# Substitutions in a minibinder against APE_0182.1

The target was UPF0235 protein APE_0182.1 from Aeropyrum.

Target sequence: MPVNVDRLKDAVEVLGNRVRIRVYVKPEGRERRLRLEEGELVFYTDEPPLEGRANASLINFLARGLKVSVKNIEIVHGARSRSKVVEIRDVADPDALLERLASIVDEG

Starting binder sequence: QQQQQQDDEYFYDLFEKYYDLLKDVMKDRGIYEESGDDEDEDKAFNAMYKFFYEHFEEMEEYFERNQ

Co-folded model of the target and the binder:
């Protein structure tokens, strides 16, 4: 069930034409999904617990859902941690990006 | 024929699918080095991602040939 954009403000930072998204990754799920849990974005993935593969899974999910060019997405922190920060660059319309993010986030 | 968006989606699927093989190729080419430092691993992952999209046609051809 989609969330309201306002619920995402604690996990997202808009830095001009860059947007940073803080995500906690749980490599325990069968289904790939992004949930809002107590103000935190939690990404569930069915990939094996290899740090690089979980990173690739997160980038795949976010880039597809947010319709981001391959050259404009990067992990800026936490590549070997479950707590990660993803940066999206060259964002012409951050509000539209946040609406797309809200549309792919579930809240229980 | 189809737009950049379809190519981007194909790219994401291939990167995820062939991550381990890409890592091996980059090690063989001397582009990737394993590190125990978290900041170095952030840079290594991003360098691998950039290498894949900068050399996408070569990597796609290689993986098709060796599948």
């Amino acid at each position: 069930m989609p969330v309201n954009v306002d619920r995402l403000k604690d996990a997202v930072e808009v830095l001009g034409n860059r947007v940073r998204i803080r995500v906690y990754v749980k490599p325990e799920g069968r289904e790939r999904r992004l949930r809002l849990e107590e103000g935190e974005l939690v990404f569930y993935t069915d990939e094996p617990p290899l740090e690089g593969r979980a990173n690739a899974s997160l980038i795949n999910f976010l880039a597809r859902g947010l319709k981001v060019s391959v050259k404009n997405i990067e992990i800026v922190h936490g590549a070997r941690s479950r707590s990660k920060v993803v940066e999206i660059r060259d964002v012409a319309d951050p509000d539209a990006l946040l609406e797309r993010l809200a549309s792919i986030v579930d809240e229980g | 024929q189809q737009q950049q968006q379809q190519d981007d989606e194909y790219f994401y699927d291939l990167f995820e699918k062939y991550y381990d093989l890409l890592k091996d190729v980059m090690k063989d080419r001397g582009i990737y080095e394993e590190s125990g430092d978290d900041e170095d691993e952030d840079k290594a992952f991003n360098a691998m991602y950039k290498f894949f999209y900068e050399h996408f046609e070569e990597m796609e051809e290689y993986f098709e040939r060796n599948q």

All structures and changes in binding were computed predictions, and none was checked by experiment.

## Trial 1: D8E and Y19F

With D8E and Y19F, the binder ranked lower than the parent (the best design so far), and the pair was discarded. In the binder's first helix, D8 had rested against target V70 and Y19 against target G52. The variant could not be placed reliably, leaving the cause unclear.

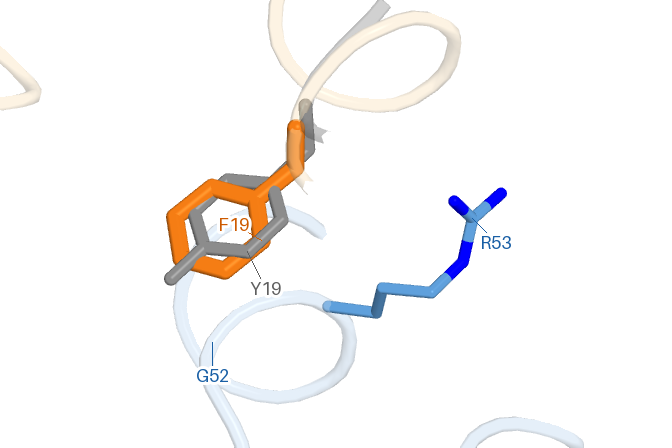
Y19F beside target G52 and R53, with the old side chain gray, the new one orange and target residues blue. These views use one predicted model apiece and draw its polar contacts as dashes; the text counts only contacts that most of the models share.

## Trial 2: E9R and F45L

E9R with F45L was predicted to impair binding and gave no dependable pose. Binder E9 had contacted target R64, while F45, in the second helix, had covered target G52, N55, I59 and I75. Repulsion between arginines or poorer filling by leucine may have contributed.

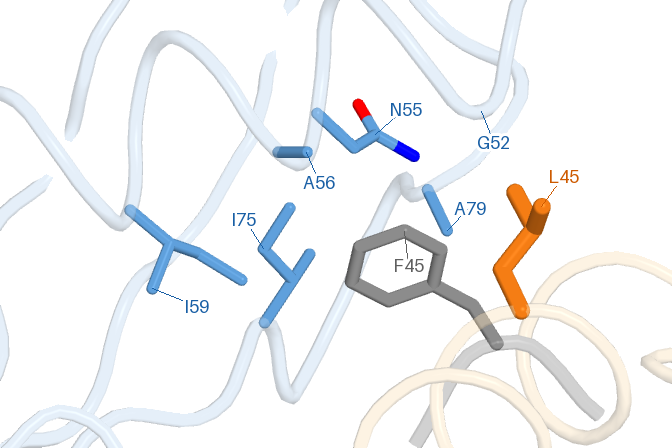
F45L among target G52, N55, I59 and I75.

## Trial 3: F45N and N46Y

The F45N and N46Y variant scored below the parent, and its placement was uncertain. A small polar side chain replaced the ring at binder position 45, and a bulky ring replaced N46, which had hydrogen-bonded to the backbone of target I75. Either could have spoiled the fit.

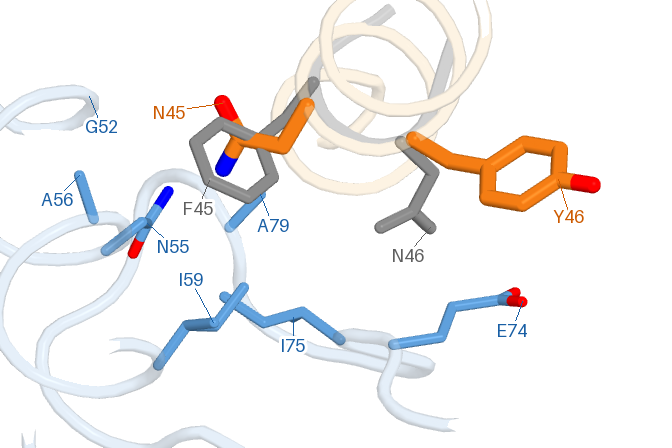
F45N and N46Y overlaid on the parent's pose, near target N55, I59, E74 and I75.

## Trial 4: D8W and Y19N

Combining D8W with Y19N ranked worse. The substitutions added bulk where the binder had met target V70 and removed the ring that had lain against target G52. No reliable complex showed which mattered.

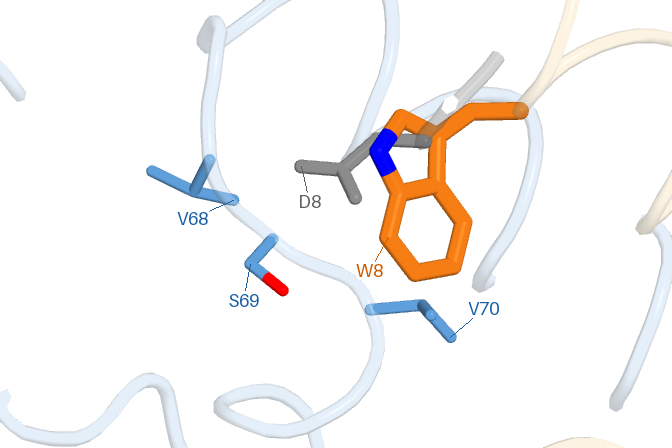
D8W beside target V68, S69 and V70.

## Trial 5: Y12R and F45A

Y12R and F45A together ranked lower, without a well-defined pose. Binder Y12 had packed against target N60, A63 and V70 and hydrogen-bonded to the V68 and V70 backbone. Removing both this ring and that of binder F45 probably cost nonpolar packing.

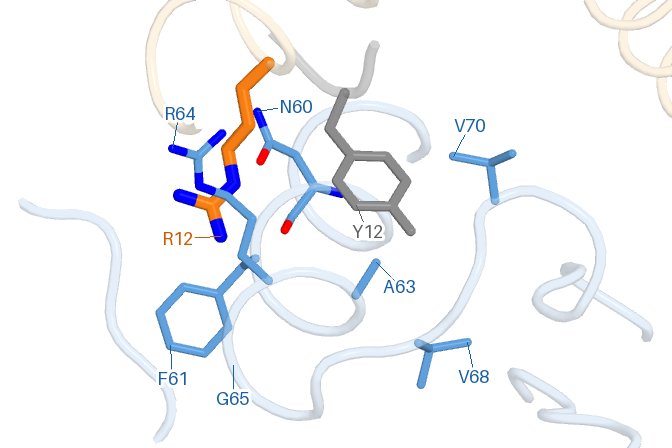
Y12R overlaid on the parent's pose, near target N60, A63, V68 and V70.

## Trial 6: F11T and E16W

F11T with E16W scored below the parent. Binder F11 had touched target V70, and E16 had formed a salt bridge with target R32 and a hydrogen bond with target N60. Tryptophan cannot supply that charge, but the variant's contacts were too uncertain to assign a cause.

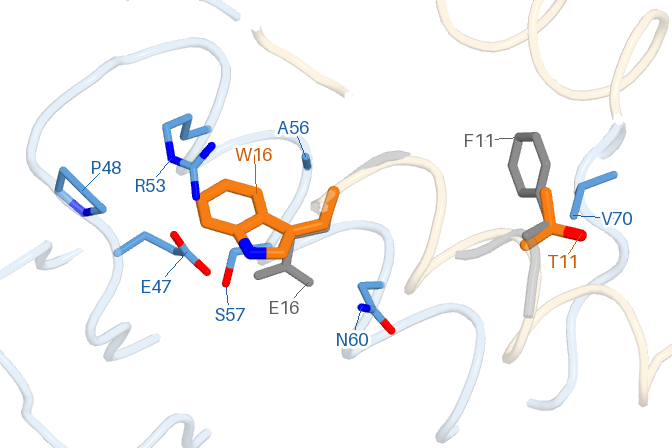
F11T and E16W overlaid on the parent's pose, near target E47, R53, N60 and V70.

## Trial 7: E16M and E41Y

The E16M and E41Y variant ranked far higher and became the parent. Binder E16, although paired with target R32, had sat near the like-charged target E47. M16 gave up the salt bridge, packed against target E47 and R53, and made a backbone hydrogen bond to R53. Binder Y41 lay against target A79 as well as R80.

Elsewhere, binder D8 gained hydrogen bonds to target S69 and the V70 backbone, while binder Y12 and F45 lost some packing. Relief of charge repulsion and a broader surface at position 41 were plausible explanations, but neither substitution was tested alone.

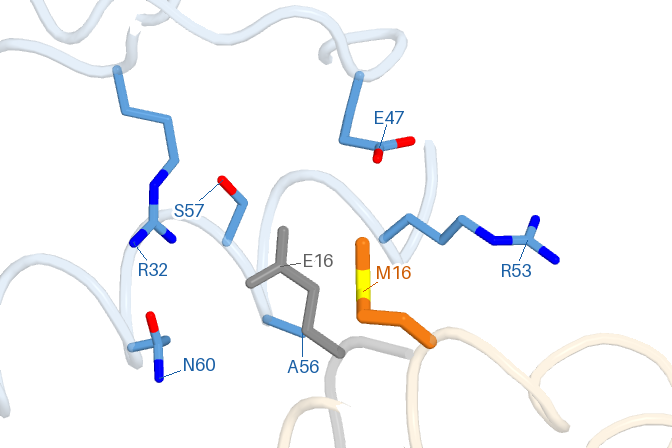
E16M among target R32, E47, R53 and N60.

## Trial 8: Y19F and Y53F

Y19F and Y53F, each removing a hydroxyl, were together predicted to impair binding. Binder F19 still touched target G52 and R53 but lost the contact with E51 and the hydrogen bond to the G52 backbone. Binder F53 kept its contacts with target V70 and K71, making position 19 the likelier cause.

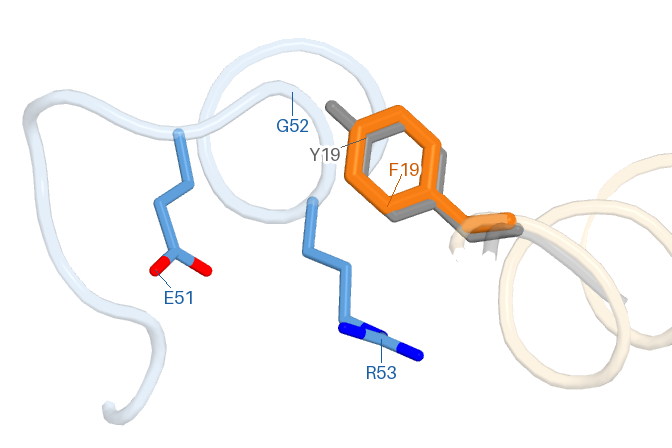
Y19F beside target E51, G52 and R53.

## Trial 9: E9Q and Y53F

Pairing E9Q with Y53F ranked worse. In the parent, E9 hydrogen-bonded to target N60 and formed a salt bridge with target R64, whereas neutral Q9 only grazed them. Binder Y12 also lost a hydrogen bond to target R32. Since F53 packed as before, the missing charge was a reasonable suspect.

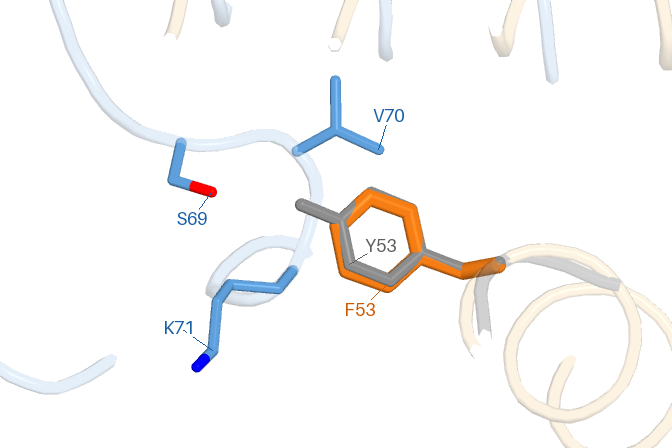
Y53F beside target S69, V70 and K71.

## Trial 10: M26S and D38E

M26S with D38E scored far below the parent and could not be positioned with confidence. Binder D38 had formed a salt bridge with target R80. M26 had no persistent target contact, so any harm from serine may have come through the binder's own fold.

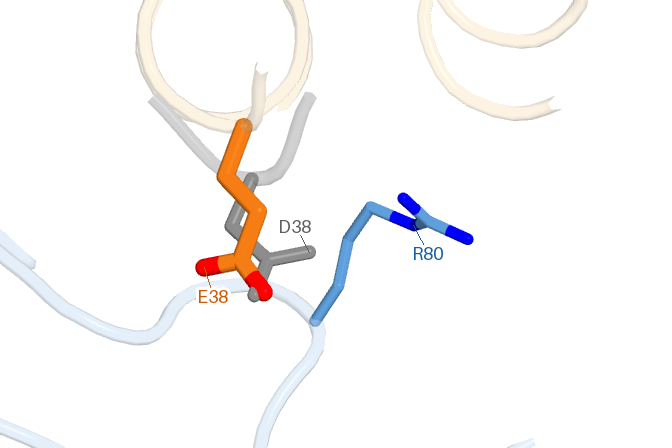
D38E beside target R80.

## Trial 11: E9N and D42W

With E9N and D42W, the design ranked far lower. Binder N9 kept the hydrogen bond to target N60 but not the salt bridge to R64. Binder W42 packed against target I75 and H77, giving up aspartate's hydrogen bonds to the G78 and A79 backbone. Binder E34, G36 and D37 also lost their backbone hydrogen bonds to target R80. New packing apparently could not replace these polar contacts.

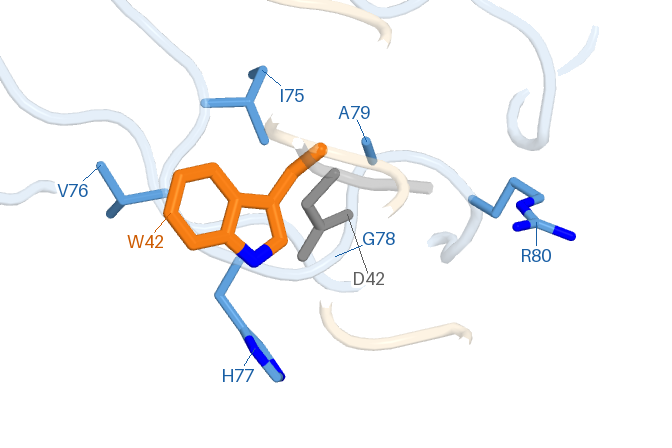
D42W among target I75, H77, G78, A79 and R80.

## Trial 12: N46P and Y53H

N46P and Y53H were predicted to impair binding severely, and no credible pose emerged. Binder N46 had hydrogen-bonded to target E74 and the I75 backbone. Proline cannot reproduce those bonds and may have distorted the second helix, while histidine may have covered target V70 and K71 less well.

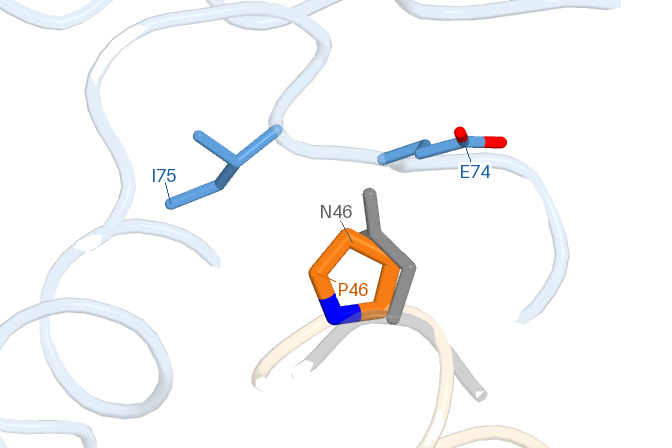
N46P overlaid on the parent's pose, near target E74 and I75.

## Trial 13: Q5N and D38E

Q5N with D38E ranked about level with the parent and was not adopted. Binder position 5 lost a marginal contact with target R64, and E38 only brushed target R80 instead of forming a salt bridge. That bridge thus seemed dispensable here, pointing to M26S, or the combination, in trial 10.

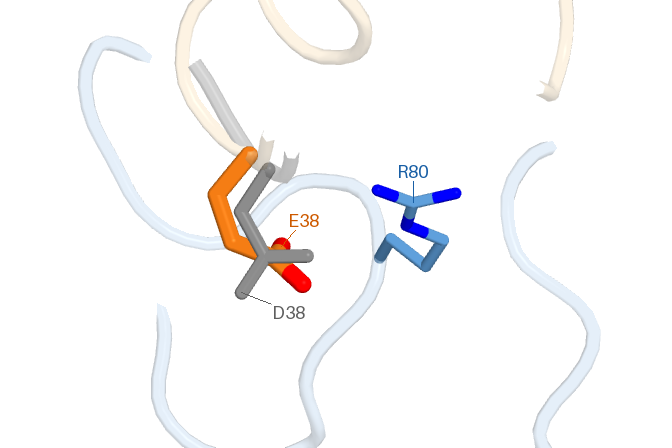
D38E next to target R80.

## Trial 14: Q1L and Y19F

The Q1L and Y19F variant ranked lower. Binder position 1 scarcely reached target K67 either way. F19 retained packing against target E51, G52 and R53 but lacked the bond to the G52 backbone, strengthening the inference that the tyrosine hydroxyl mattered.

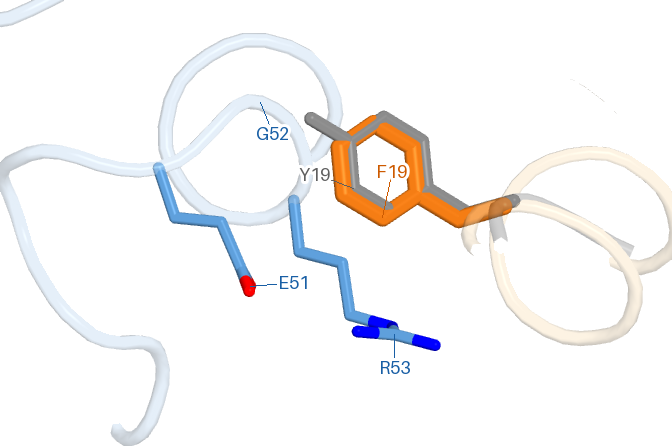
Y19F near target E51, G52 and R53.

## Trial 15: Y19H and N46V

Y19H and N46V ranked far worse, with no trustworthy placement. Both original residues had hydrogen-bonded to the target backbone, at G52 and I75 respectively. Histidine may have been too short to reach, and valine has no polar side-chain group.

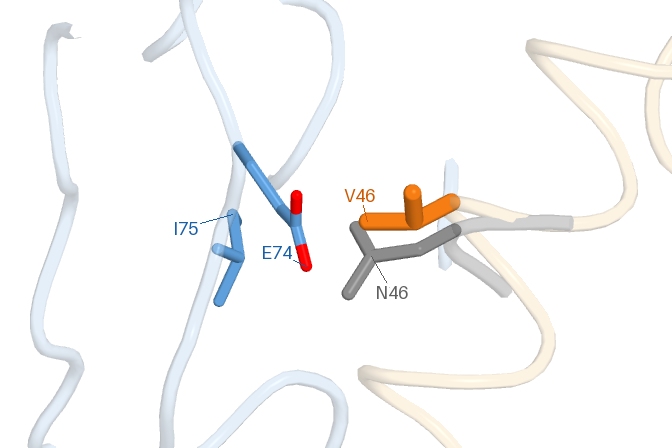
N46V overlaid on the parent's pose, beside target E74 and I75.

## Trial 16: D8E and L22I

D8E with L22I was predicted to improve binding, and both were carried forward. The longer E8 kept the hydrogen bonds to target S69 and the V70 backbone and added packing against S69, a contact that binder Q4 lost. Binder Y49 gained contact with target V70, and binder K50 a salt bridge with target E74. Neither L22 nor I22 steadily touched the target, but an indirect contribution remained possible.

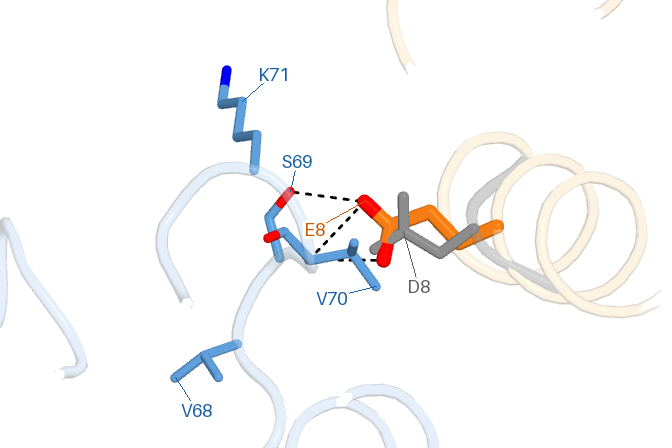
D8E beside target V68, S69, V70 and K71.

## Trial 17: Y19F and D38P

Y19F and D38P scored far below the new parent, and the binding mode was unresolved. They removed the hydroxyl that had bonded to target G52 and the carboxylate that had paired with target R80. The drop exceeded those of earlier Y19F variants, perhaps because proline also constrained the binder backbone.

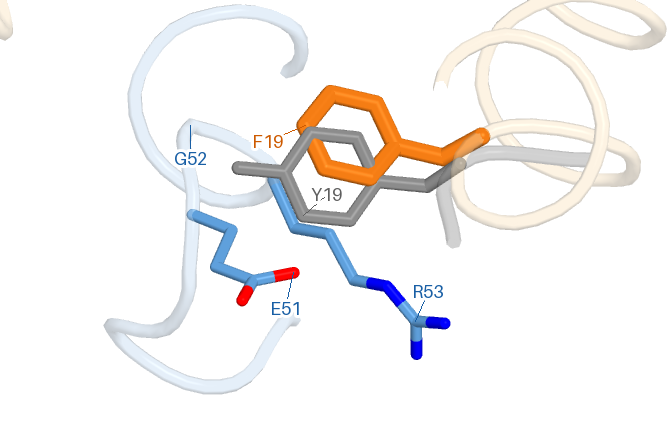
Y19F alongside target E51, G52 and R53.

## Trial 18: E9L and Y19W

Introducing E9L and Y19W gave a design that ranked far lower and lacked a reliable pose. Leucine could not maintain the polar contacts with target N60 and R64, and tryptophan offered bulk without a hydroxyl for target G52. Both may have contributed.

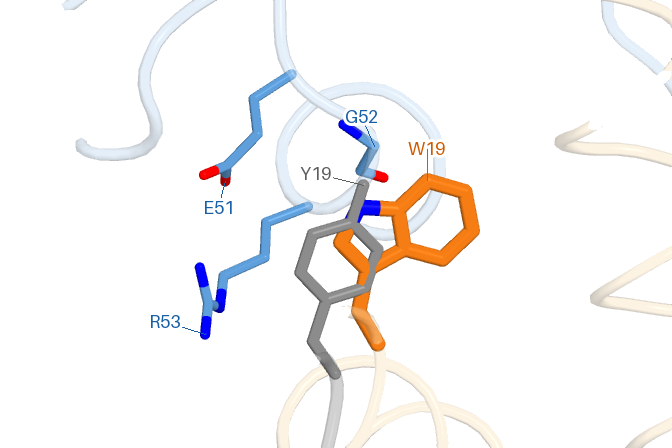
Y19W overlaid on the parent's pose, near target E51, G52 and R53.

## Trial 19: E9Q and D38E

E9Q with D38E ranked far worse. Binder Q9 hydrogen-bonded to target R64 but lost the salt bridge and the bond to target N60. Binder E38 hardly reached target R80, to which binder D37 also lost its backbone hydrogen bond. Because D38E had been tolerated in trial 13, E9Q or the combined loss seemed responsible.

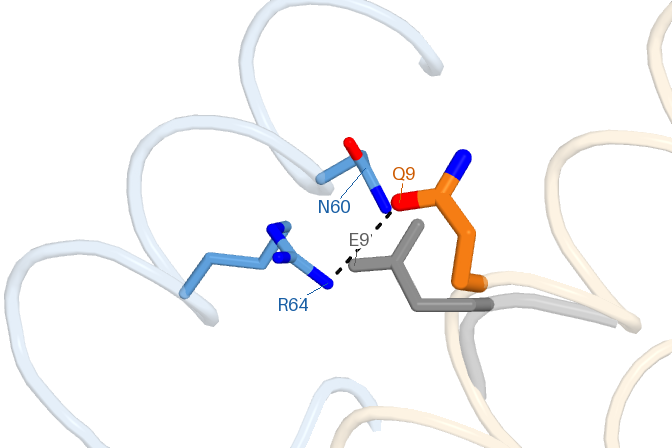
E9Q beside target N60 and R64.

## Final design and target preferences

The best design came from trial 16 and carried D8E, E16M, L22I and E41Y. It ranked far higher than the start, with a confidently predicted interface.

Final binder sequence: QQQQQQDEEYFYDLFMKYYDLIKDVMKDRGIYEESGDDEDYDKAFNAMYKFFYEHFEEMEEYFERNQ

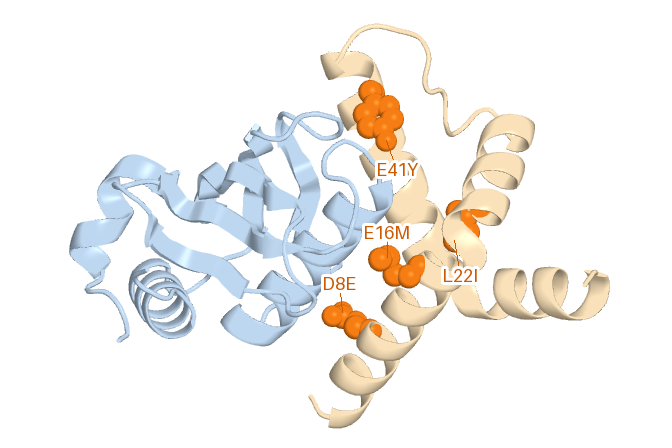
The final complex, with the target pale blue, the binder pale orange and side chains that differ from the start as orange spheres.

On the binder's first helix, the predictions favored glutamate at position 8 against target S69 and V70, glutamate at 9 for target N60 and R64, uncharged methionine at 16 beside target E47, and tyrosine at 19 to bond with the target G52 backbone. Binder Y12 and F15 supplied aromatic packing around target A56, and binder D20 paired with target R53.

On the second helix, they favored tyrosine at 41 against target A79 and R80, and short polar side chains, D42 and N46, that bonded to the target backbone at G78, A79 and I75. The binder's F45, Y49 and Y53 rings covered a surface including target I59, V70 and I75, while the binder's loop backbone and D38 held target R80.

Because substitutions came in pairs, individual preferences remained inferences. The predictions argued against removing the charge at binder position 9, replacing Y19, shrinking F45, putting bulky or nonpolar residues at 42 or 46, and introducing proline into the second helix. They also suggested caution with hydrophobic residues away from the interface, such as binder M26.